# Design review: a minibinder against Q9YDZ1

The target was the protein with UniProt accession Q9YDZ1, or possibly one domain of it. Its site was a mostly helical surface with a nonpolar center, a charged rim and an adjoining loop.

Target sequence: MVQGLPGEFEDYLYRVIASLYRYAERLVVVDYPSSPTRRSIDLIVSLPGSRVVLIKAIYDASLISKKEVEELSAVANSLGVSAVIIAERMGREDLLTGVVYDRYGVNMVNLETFENFVSGREEVYVTRYKDIYTVSISSEKLREKRLEKGLSLGHLAYMLKTSRKSIYEYERGVMSPSVEKAEKLVDILGEEILEPIDILTSPRKPVSKRDFDKPEEALVGEKLLELGFKVSHAKRTVVDLVAGRSGEEGVGSRIMIVVKRSREGRERMMSRIMKGVKMGSILSSSLYAVVNREEKSLIKDIDYTKTIVKDVREFINDVSRGRVEENEE

Starting minibinder, 84 residues: SPEAIERIHEAIRIVLMALEREEQGRLEEAMEKYREAVRILEEVLEKVLPRIDSEEERRVIEFLRERIELYLEFVEELEKQLGE

This is the structural model for those sequences.
Amino acid sequence: MVQGLPGEFEDYLYRVIASLYRYAERLVVVDYPSSPTRRSIDLIVSLPGSRVVLIKAIYDASLISKKEVEELSAVANSLGVSAVIIAERMGREDLLTGVVYDRYGVNMVNLETFENFVSGREEVYVTRYKDIYTVSISSEKLREKRLEKGLSLGHLAYMLKTSRKSIYEYERGVMSPSVEKAEKLVDILGEEILEPIDILTSPRKPVSKRDFDKPEEALVGEKLLELGFKVSHAKRTVVDLVAGRSGEEGVGSRIMIVVKRSREGRERMMSRIMKGVKMGSILSSSLYAVVNREEKSLIKDIDYTKTIVKDVREFINDVSRGRVEENEE
Amino acid sequence: SPEAIERIHEAIRIVLMALEREEQGRLEEAMEKYREAVRILEEVLEKVLPRIDSEEERRVIEFLRERIELYLEFVEELEKQLGE
């Protein structure tokens, strides 16, 4: 069939979807833009415990640039949700099951690792850091178990064939042992020293989005920032802006916005709106469509219960009055 | 340049204030603020135009013109309301 491009990407994406259907409470496919190597988000899943995760799914993660991952990270950060990359390979290197990799500050795991984690079948303990594999340990339990066994730092270092400084650094949480050292530590001190990794954490190094394509986006984005939202401009997914704000004791606010693009026909605009509605539904947010006054007729046949159509002036007025997201349920 | 970026952000904040005045029915105040934002962007444009050497600088010019065009559209709409 198609070698290494659209067909292969779709086959892998379908494998990921089929696997995750077993565990996800809800799943939304984000298939825009149409090119898999140019989109920042492929899936959104809701897992038990109200955990929403943005997923980039690609067989070979070397085909995804820094820009796509930075957008995934920024969108997740603005919405207050987790992000993960699911891949089988990074260039010439296969991803190992049970190992967490890093791709521009986003956790990356193979599909089996993700399945085992979300099903509760296996915990994850191993990280690839630079060119070595390290094991996550509890500094506190390491020290406790060493003392219970009556071992000094020097005795334990001798048994591991490492330095006293290394043991000291493990116990301070400054350094993580290699797999070889960790196996010896577990043999001596027991499995209780292992500390599971939560692969569904927020991105470690979120990147602020500073580029704008249209003046309407700048006005909308600046106003939302003024109101205390985290805002991201997106170029590689179905929506153009996302914004999120944590509530004090209640539900936070999430806003997703499609801005009509120059020379965008009705069909493309409607397609993005419909896909944005699906994205918003799993995030418990309505979609705003920002269009010129003259262009409102292009989209007047949509379901207004889930999509709010405004020009930029109307949008700014609505958010100034606190009417950005109306709960009608 | 840092100064140009700050001036552009200033213009955006002025337009947001203009939108507030318009919502309050203070149309002449709103129009004056839209015009102020346009003047700021025109000044930035004048400083950037003589130094166009790259595609990135051309994109900045394009963005400035699009902003000015939008703000002038707001002014024109208000002028029609006041003229009636």
């Amino acid at each position: 069939m198609v070698q290494g491009l659209p067909g292969e990407f779709e086959d892998y994406l379908y494998r990921v979807i089929a696997s995750l259907y077993r565990y996800a409470e809800r799943l939304v496919v984000v298939d825009y833009p149409s090119s898999p190597t140019r989109r920042s988000i492929d899936l959104i899943v809701s897992l038990p415990g109200s955990r929403v995760v943005l997923i980039k799914a690609i067989y070979d993660a070397s085909l995804i640039s820094k820009k796509e991952v930075e957008e995934l990270s920024a969108v997740a950060n603005s919405l207050g949700v987790s992000a993960v990359i699911i891949a089988e390979r990074m260039g010439r290197e296969d991803l190992l099951t049970g190992v967490v990799y890093d791709r521009y500050g986003v956790n990356m795991v193979n599909l089996e690792t993700f399945e085992n984690f979300v099903s509760g079948r296996e915990e994850v303990y191993v990280t690839r850091y630079k060119d070595i594999y390290t094991v996550s340990i509890s500094s506190e339990k390491l020290r406790e178990k060493r003392l219970e066994k009556g071992l000094s730092l020097g005795h334990l270092a001798y048994m591991l064939k490492t330095s006293r400084k290394s043991i000291y650094e493990y116990e301070r949480g400054v350094m993580s042992p290699s797999v070889e050292k960790a196996e010896k530590l577990v043999d001596i001190l027991g499995e209780e020293i292992l500390e599971p990794i939560d692969i569904l954490t927020s991105p470690r190094k979120p990147v602020s989005k500073r580029d704008f394509d249209k003046p309407e986006e700048a006005l909308v984005g600046e106003k939302l920032l003024e109101l205390g939202f985290k805002v991201s401009h997106a170029k590689r997914t179905v929506v153009d802006l996302v914004a999120g704000r944590s509530g004090e004791e209640g539900v936070g606010s999430r806003i997703m916005i499609v801005v009509k693009r120059s020379r965008e026909g009705r069909e493309r605009m409607m397609s993005r709106i419909m896909k944005g509605v699906k994205m918003g539904s799993i995030l418990s947010s309505s979609l705003y469509a920002v269009v010129n006054r003259e262009e409102k007729s292009l989209i007047k046949d949509i379901d207004y219960t889930k999509t709010i159509v405004k020009d930029v002036r109307e949008f700014i007025n609505d958010v100034s009055r606190g009417r950005v997201e109306e709960n009608e349920e | 340049s840092p100064e140009a970026i700050e001036r552009i952000h200033e213009a955006i904040r002025i337009v947001l204030m203009a939108l507030e005045r318009e919502e309050q029915g203070r149309l002449e105040e709103a129009m004056e603020k839209y015009r102020e934002a346009v003047r700021i962007l025109e000044e930035v444009l004048e400083k950037v135009l003589p130094r166009i050497d790259s595609e990135e600088e051309r994109r900045v010019i394009e963005f400035l013109r699009e902003r000015i065009e939008l703000y002038l559209e707001f002014v024109e709409e208000l002028e029609k309301q006041l003229g009636e």

At the start, binder helix 1 laid Ile12, Val15, Leu16 and Leu19 over the area around target Leu219 and Ile316, while helix 3 ran from target Pro215 to Arg313. All structures and outcomes were computed rather than measured, with binding changes reflecting how a structure prediction model rated each variant's interface.

## 1. L70N and F74Q

With L70N and F74Q together, predicted affinity fell sharply. In binder helix 3, Leu70 had rested against target Pro215 and Glu216, and Phe74 against target Leu219 and Arg313. The variant could not be placed reliably. Polar amides probably covered this nonpolar patch poorly, though neither swap was tested alone.

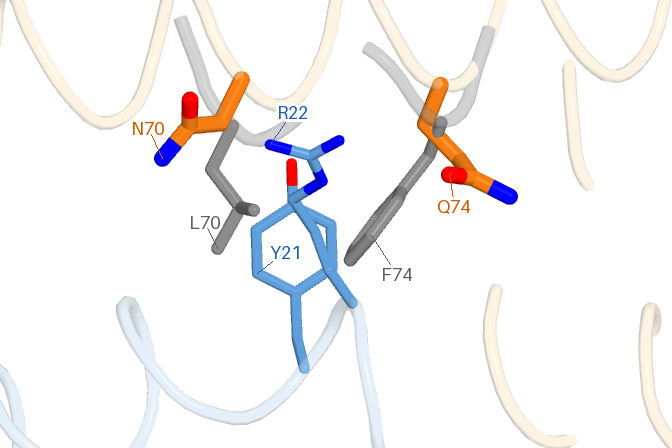
L70N and F74Q near target Tyr21 and Arg22, with the old binder laid onto the new pose, old side chains in gray, new ones in orange and target residues in blue. Dashes in these pictures mark polar contacts in a single prediction; some don't hold up in repeat predictions, and the text doesn't count them.

## 2. H9Y and L19F

The variant combining H9Y and L19F ranked higher than the start. In binder helix 1, His9 had lacked a steady partner, whereas Tyr9 reached target Arg210 and Glu222. Binder Leu19 had touched target Arg313 and Ile316, and Phe19 now spanned Leu219 and Ile316. The larger aromatic side chains may have filled the interface better, but their contributions could not be separated. Both entered the working design.

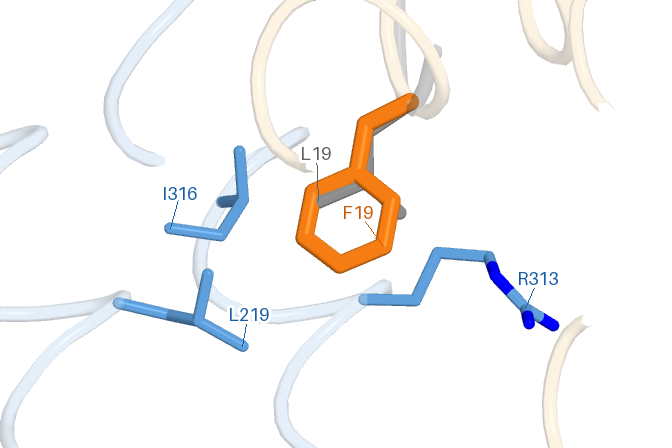
L19F with target Leu219, Arg313 and Ile316.

## 3. Y9H and E23K

Pairing Y9H with E23K was computed to be strongly unfavorable. Binder Tyr9 had lain against target Arg210 and Glu222, and binder Glu23 had formed a salt bridge with target Arg321. No dependable pose remained. A lysine facing that arginine could be repelled, although losing the tyrosine may also have mattered.

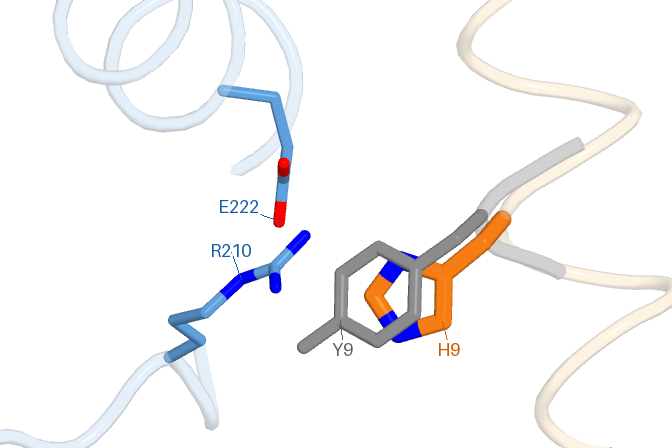
Y9H with target Arg210 and Glu222.

## 4. Y9H and F74D

Y9H with F74D left the design far less likely to bind, by the model. Besides Tyr9, the binder lost Phe74, which had covered target Leu219 and Val312, and its placement became uncertain. Burying a carboxylate against those nonpolar residues would plausibly be costly, but this variant did not isolate that effect.

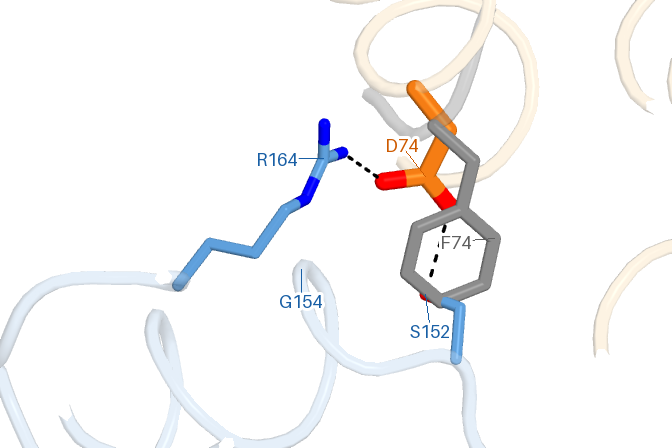
F74D near target Ser152, Gly154 and Arg164, with the old binder superimposed on the new pose.

## 5. I12R

I12R left predicted affinity about the same. Ile12, in binder helix 1, had sat against target Leu219 and Glu222, while Arg12 met target Met175 in a different pose. The similar ranking therefore did not show that arginine fitted the original site. The working design kept Ile12.

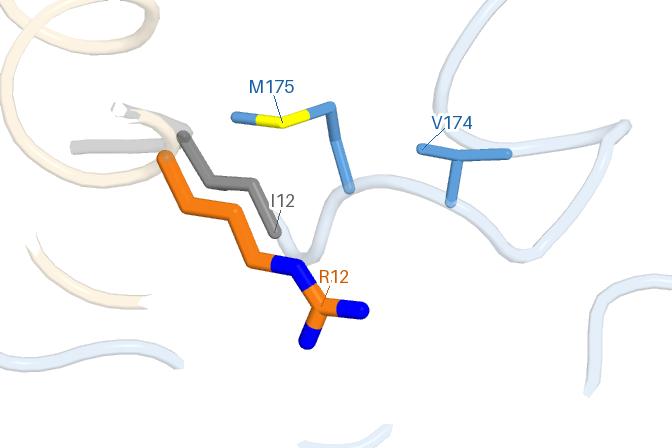
I12R near target Val174 and Met175, with the old binder superimposed on the new pose.

## 6. Y9H and F19W

Together, Y9H and F19W were predicted to diminish binding greatly. Binder Phe19 had fitted against target Leu219 and Ile316, and the model found no convincing arrangement for the variant. Tryptophan may have been too bulky there, though the simultaneous loss of binder Tyr9 left the cause open.

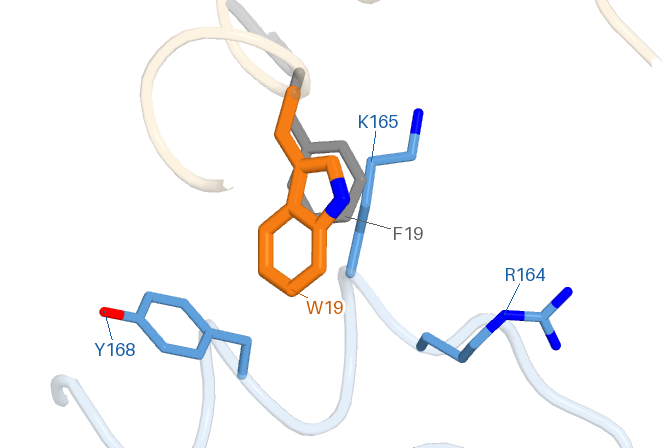
F19W near target Arg164, Lys165 and Tyr168, with the old binder superimposed on the new pose.

## 7. M17R

Predicted affinity rose with M17R. Neither residue at this helix 1 position held a steady target contact in this comparison, so direct contacts did not explain the gain. Elsewhere, binder Tyr9 picked up target Phe212, and binder Glu20 formed a salt bridge with target Lys223, suggesting an indirect effect. Arg17 joined the working design.

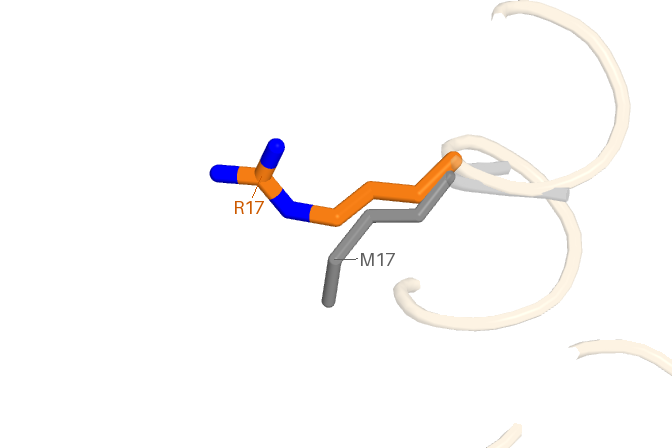
M17R, with no target residue close enough to be drawn.

## 8. E22Q

The E22Q variant ranked far lower than the working design. Glu22, in binder helix 1, had lain along target Arg313 and formed a salt bridge with it. With Gln22, the model could not settle on a pose. Glutamine has nearly the same shape, so the negative charge was probably what mattered.

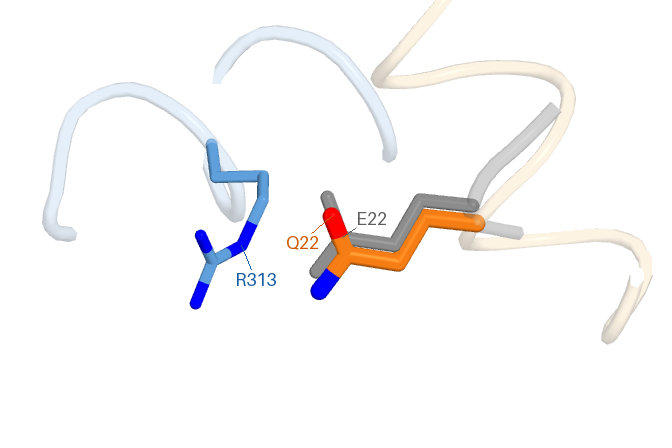
E22Q with target Arg313.

## 9. R67I

R67I was computed to be roughly neutral. In binder helix 3, Ile67 touched target Pro215, as Arg67 had. Binder Arg59, Val60 and Phe63 gained contacts along the target loop from Asp211 to Lys214, while binder Tyr9 and Phe19 lost some of theirs. These shifts may have offset one another, and the swap was not kept.

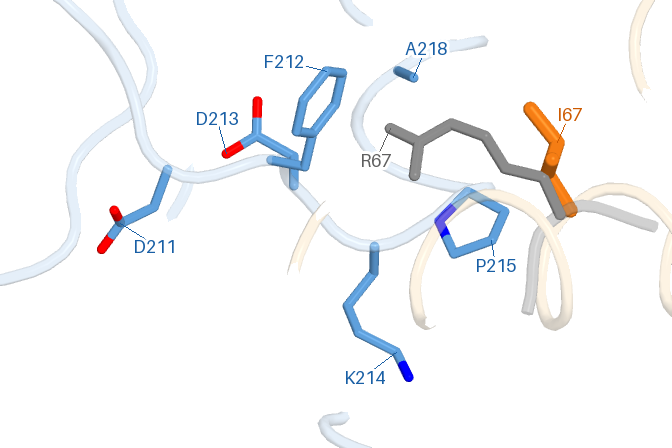
R67I with target Asp211 through Pro215, and Ala218.

## 10. R67A

R67A was predicted to boost binding. Binder Ala67 still touched target Pro215, and binder Phe63 now settled against target Lys214 and Pro215. A small side chain may have let helix 3 fit more snugly there. The gain came even though binder Phe74 lost target Leu219 and binder Arg59 approached the like-charged target Lys235. The working design took on Ala67.

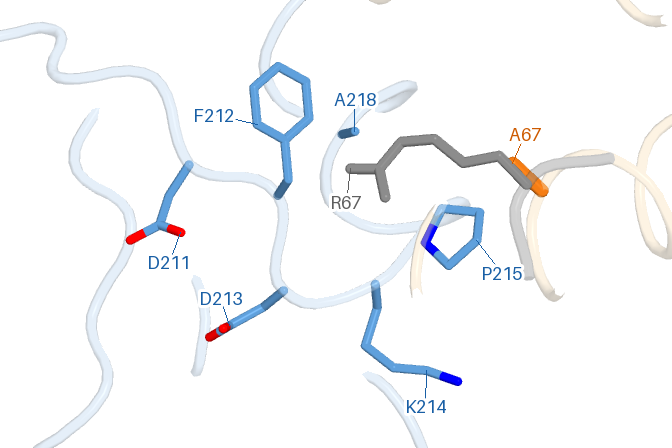
R67A with target Asp211 through Pro215, and Ala218.

## 11. E77Q

After E77Q, the ranking hardly moved. The salt bridge from Glu77, in binder helix 3, to target Arg313 became a hydrogen bond from Gln77. A neutral partner seemed sufficient here, perhaps because binder Glu22 already supplied a countercharge to that arginine. Glu77 stayed in the working design.

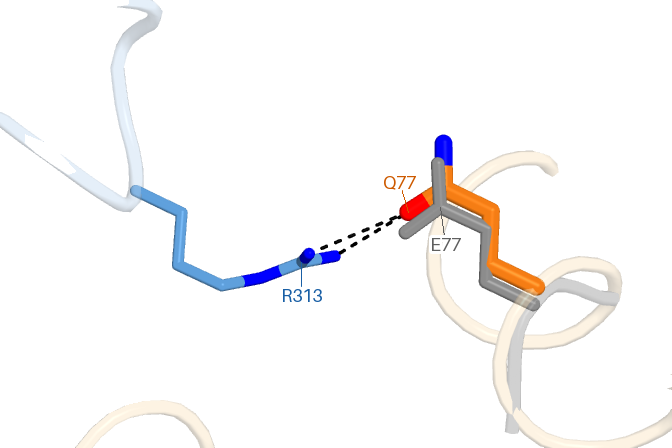
E77Q with target Arg313.

## 12. A67K

A67K sent predicted affinity steeply down. Binder Lys67 kept alanine's contact with target Pro215 and added a hydrogen bond to its backbone. However, binder Arg13 lost its salt bridge to target Glu222, and binder Phe19 lost touch with target Arg313. As perhaps with the earlier arginine, a long side chain here may have disturbed how the helices were seated.

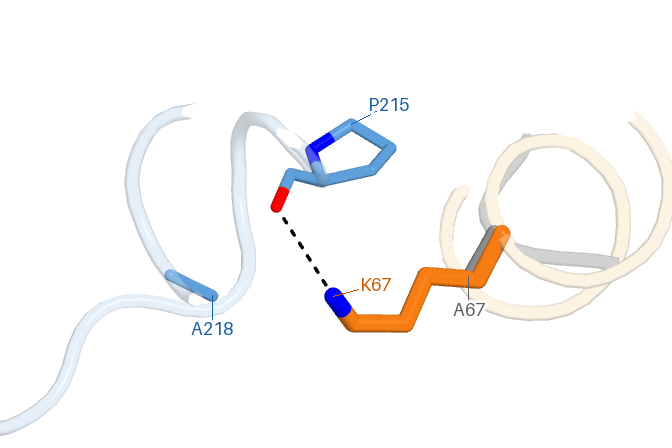
A67K with target Pro215 and Ala218.

## 13. E20D

By the model, the E20D variant was about as likely to bind as the working design. Glu20, in binder helix 1, had formed a salt bridge with target Lys223, which the shorter Asp20 only grazed. That bridge may have mattered little, or new contacts from binder Arg59 to target Asp211 and Phe212 may have compensated. Glu20 was retained.

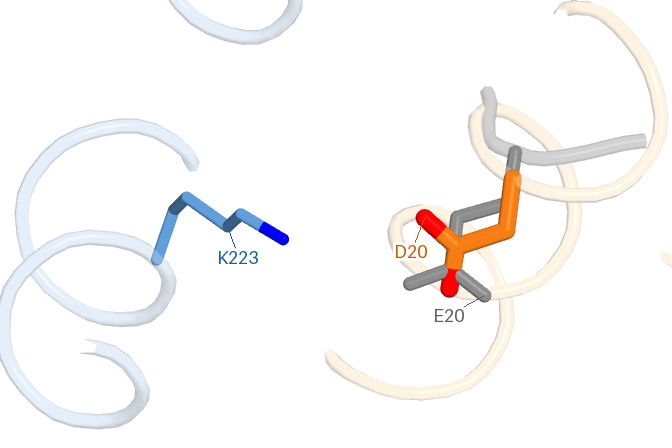
E20D with target Lys223.

## 14. F19Q

F19Q was computed to be highly unfavorable. The ring of binder Phe19 had pressed against target Leu219, Arg313 and Ile316, whereas Gln19 scarcely reached the last two. A smaller, polar side chain probably left the nonpolar center poorly covered.

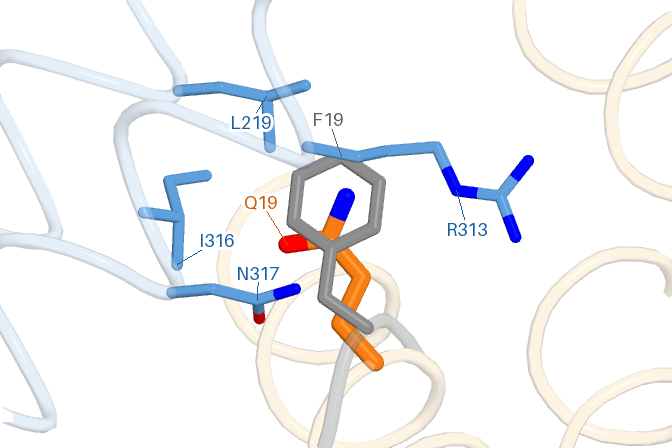
F19Q with target Leu219, Arg313, Ile316 and Asn317.

## The final design and what the predictions favored

Variant 10 was the best overall. It carried H9Y, M17R, L19F and R67A and ranked far higher than the start, with a confidently predicted interface.

Final sequence: SPEAIERIYEAIRIVLRAFEREEQGRLEEAMEKYREAVRILEEVLEKVLPRIDSEEERRVIEFLREAIELYLEFVEELEKQLGE

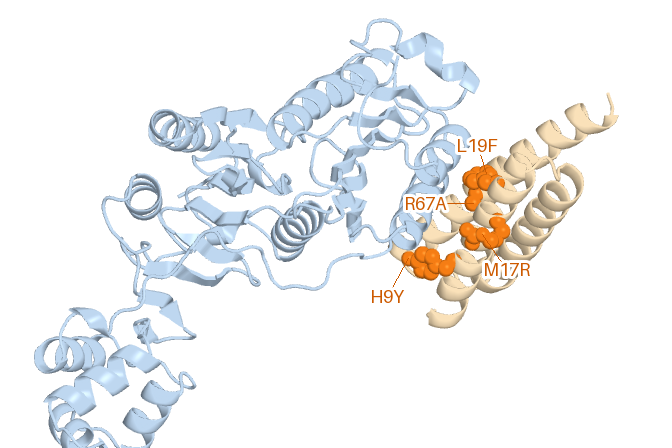
The final complex, with the target in pale blue, the binder in pale orange and side chains that differ from the start as orange spheres.

The predictions favored a nonpolar face on binder helix 1, with Ile12, Val15, Leu16 and Phe19 gathered around target Leu219 and Ile316. Of these, Phe19 had the clearest support. Binder Tyr9 covered target Arg210 and Phe212, but was never changed alone. On helix 3, the model preferred a small Ala67 against target Pro215, flanked by binder Phe63 and Leu70, with binder Phe74 reaching target Val312 and Arg313.

At the rim, the predictions favored a negative charge at binder position 22, facing target Arg313, while positions 20 and 77 tolerated conservative swaps. In the final model, binder Arg13, Arg17 and Glu23 also paired with target Glu222, Glu226 and Arg321, respectively.

The clearest binder residues to avoid, by the model, were glutamine at 19 or 22 and lysine at 67. Polar residues at 70 and 74, lysine at 23 and tryptophan at 19 also looked risky, though that evidence came only from paired swaps.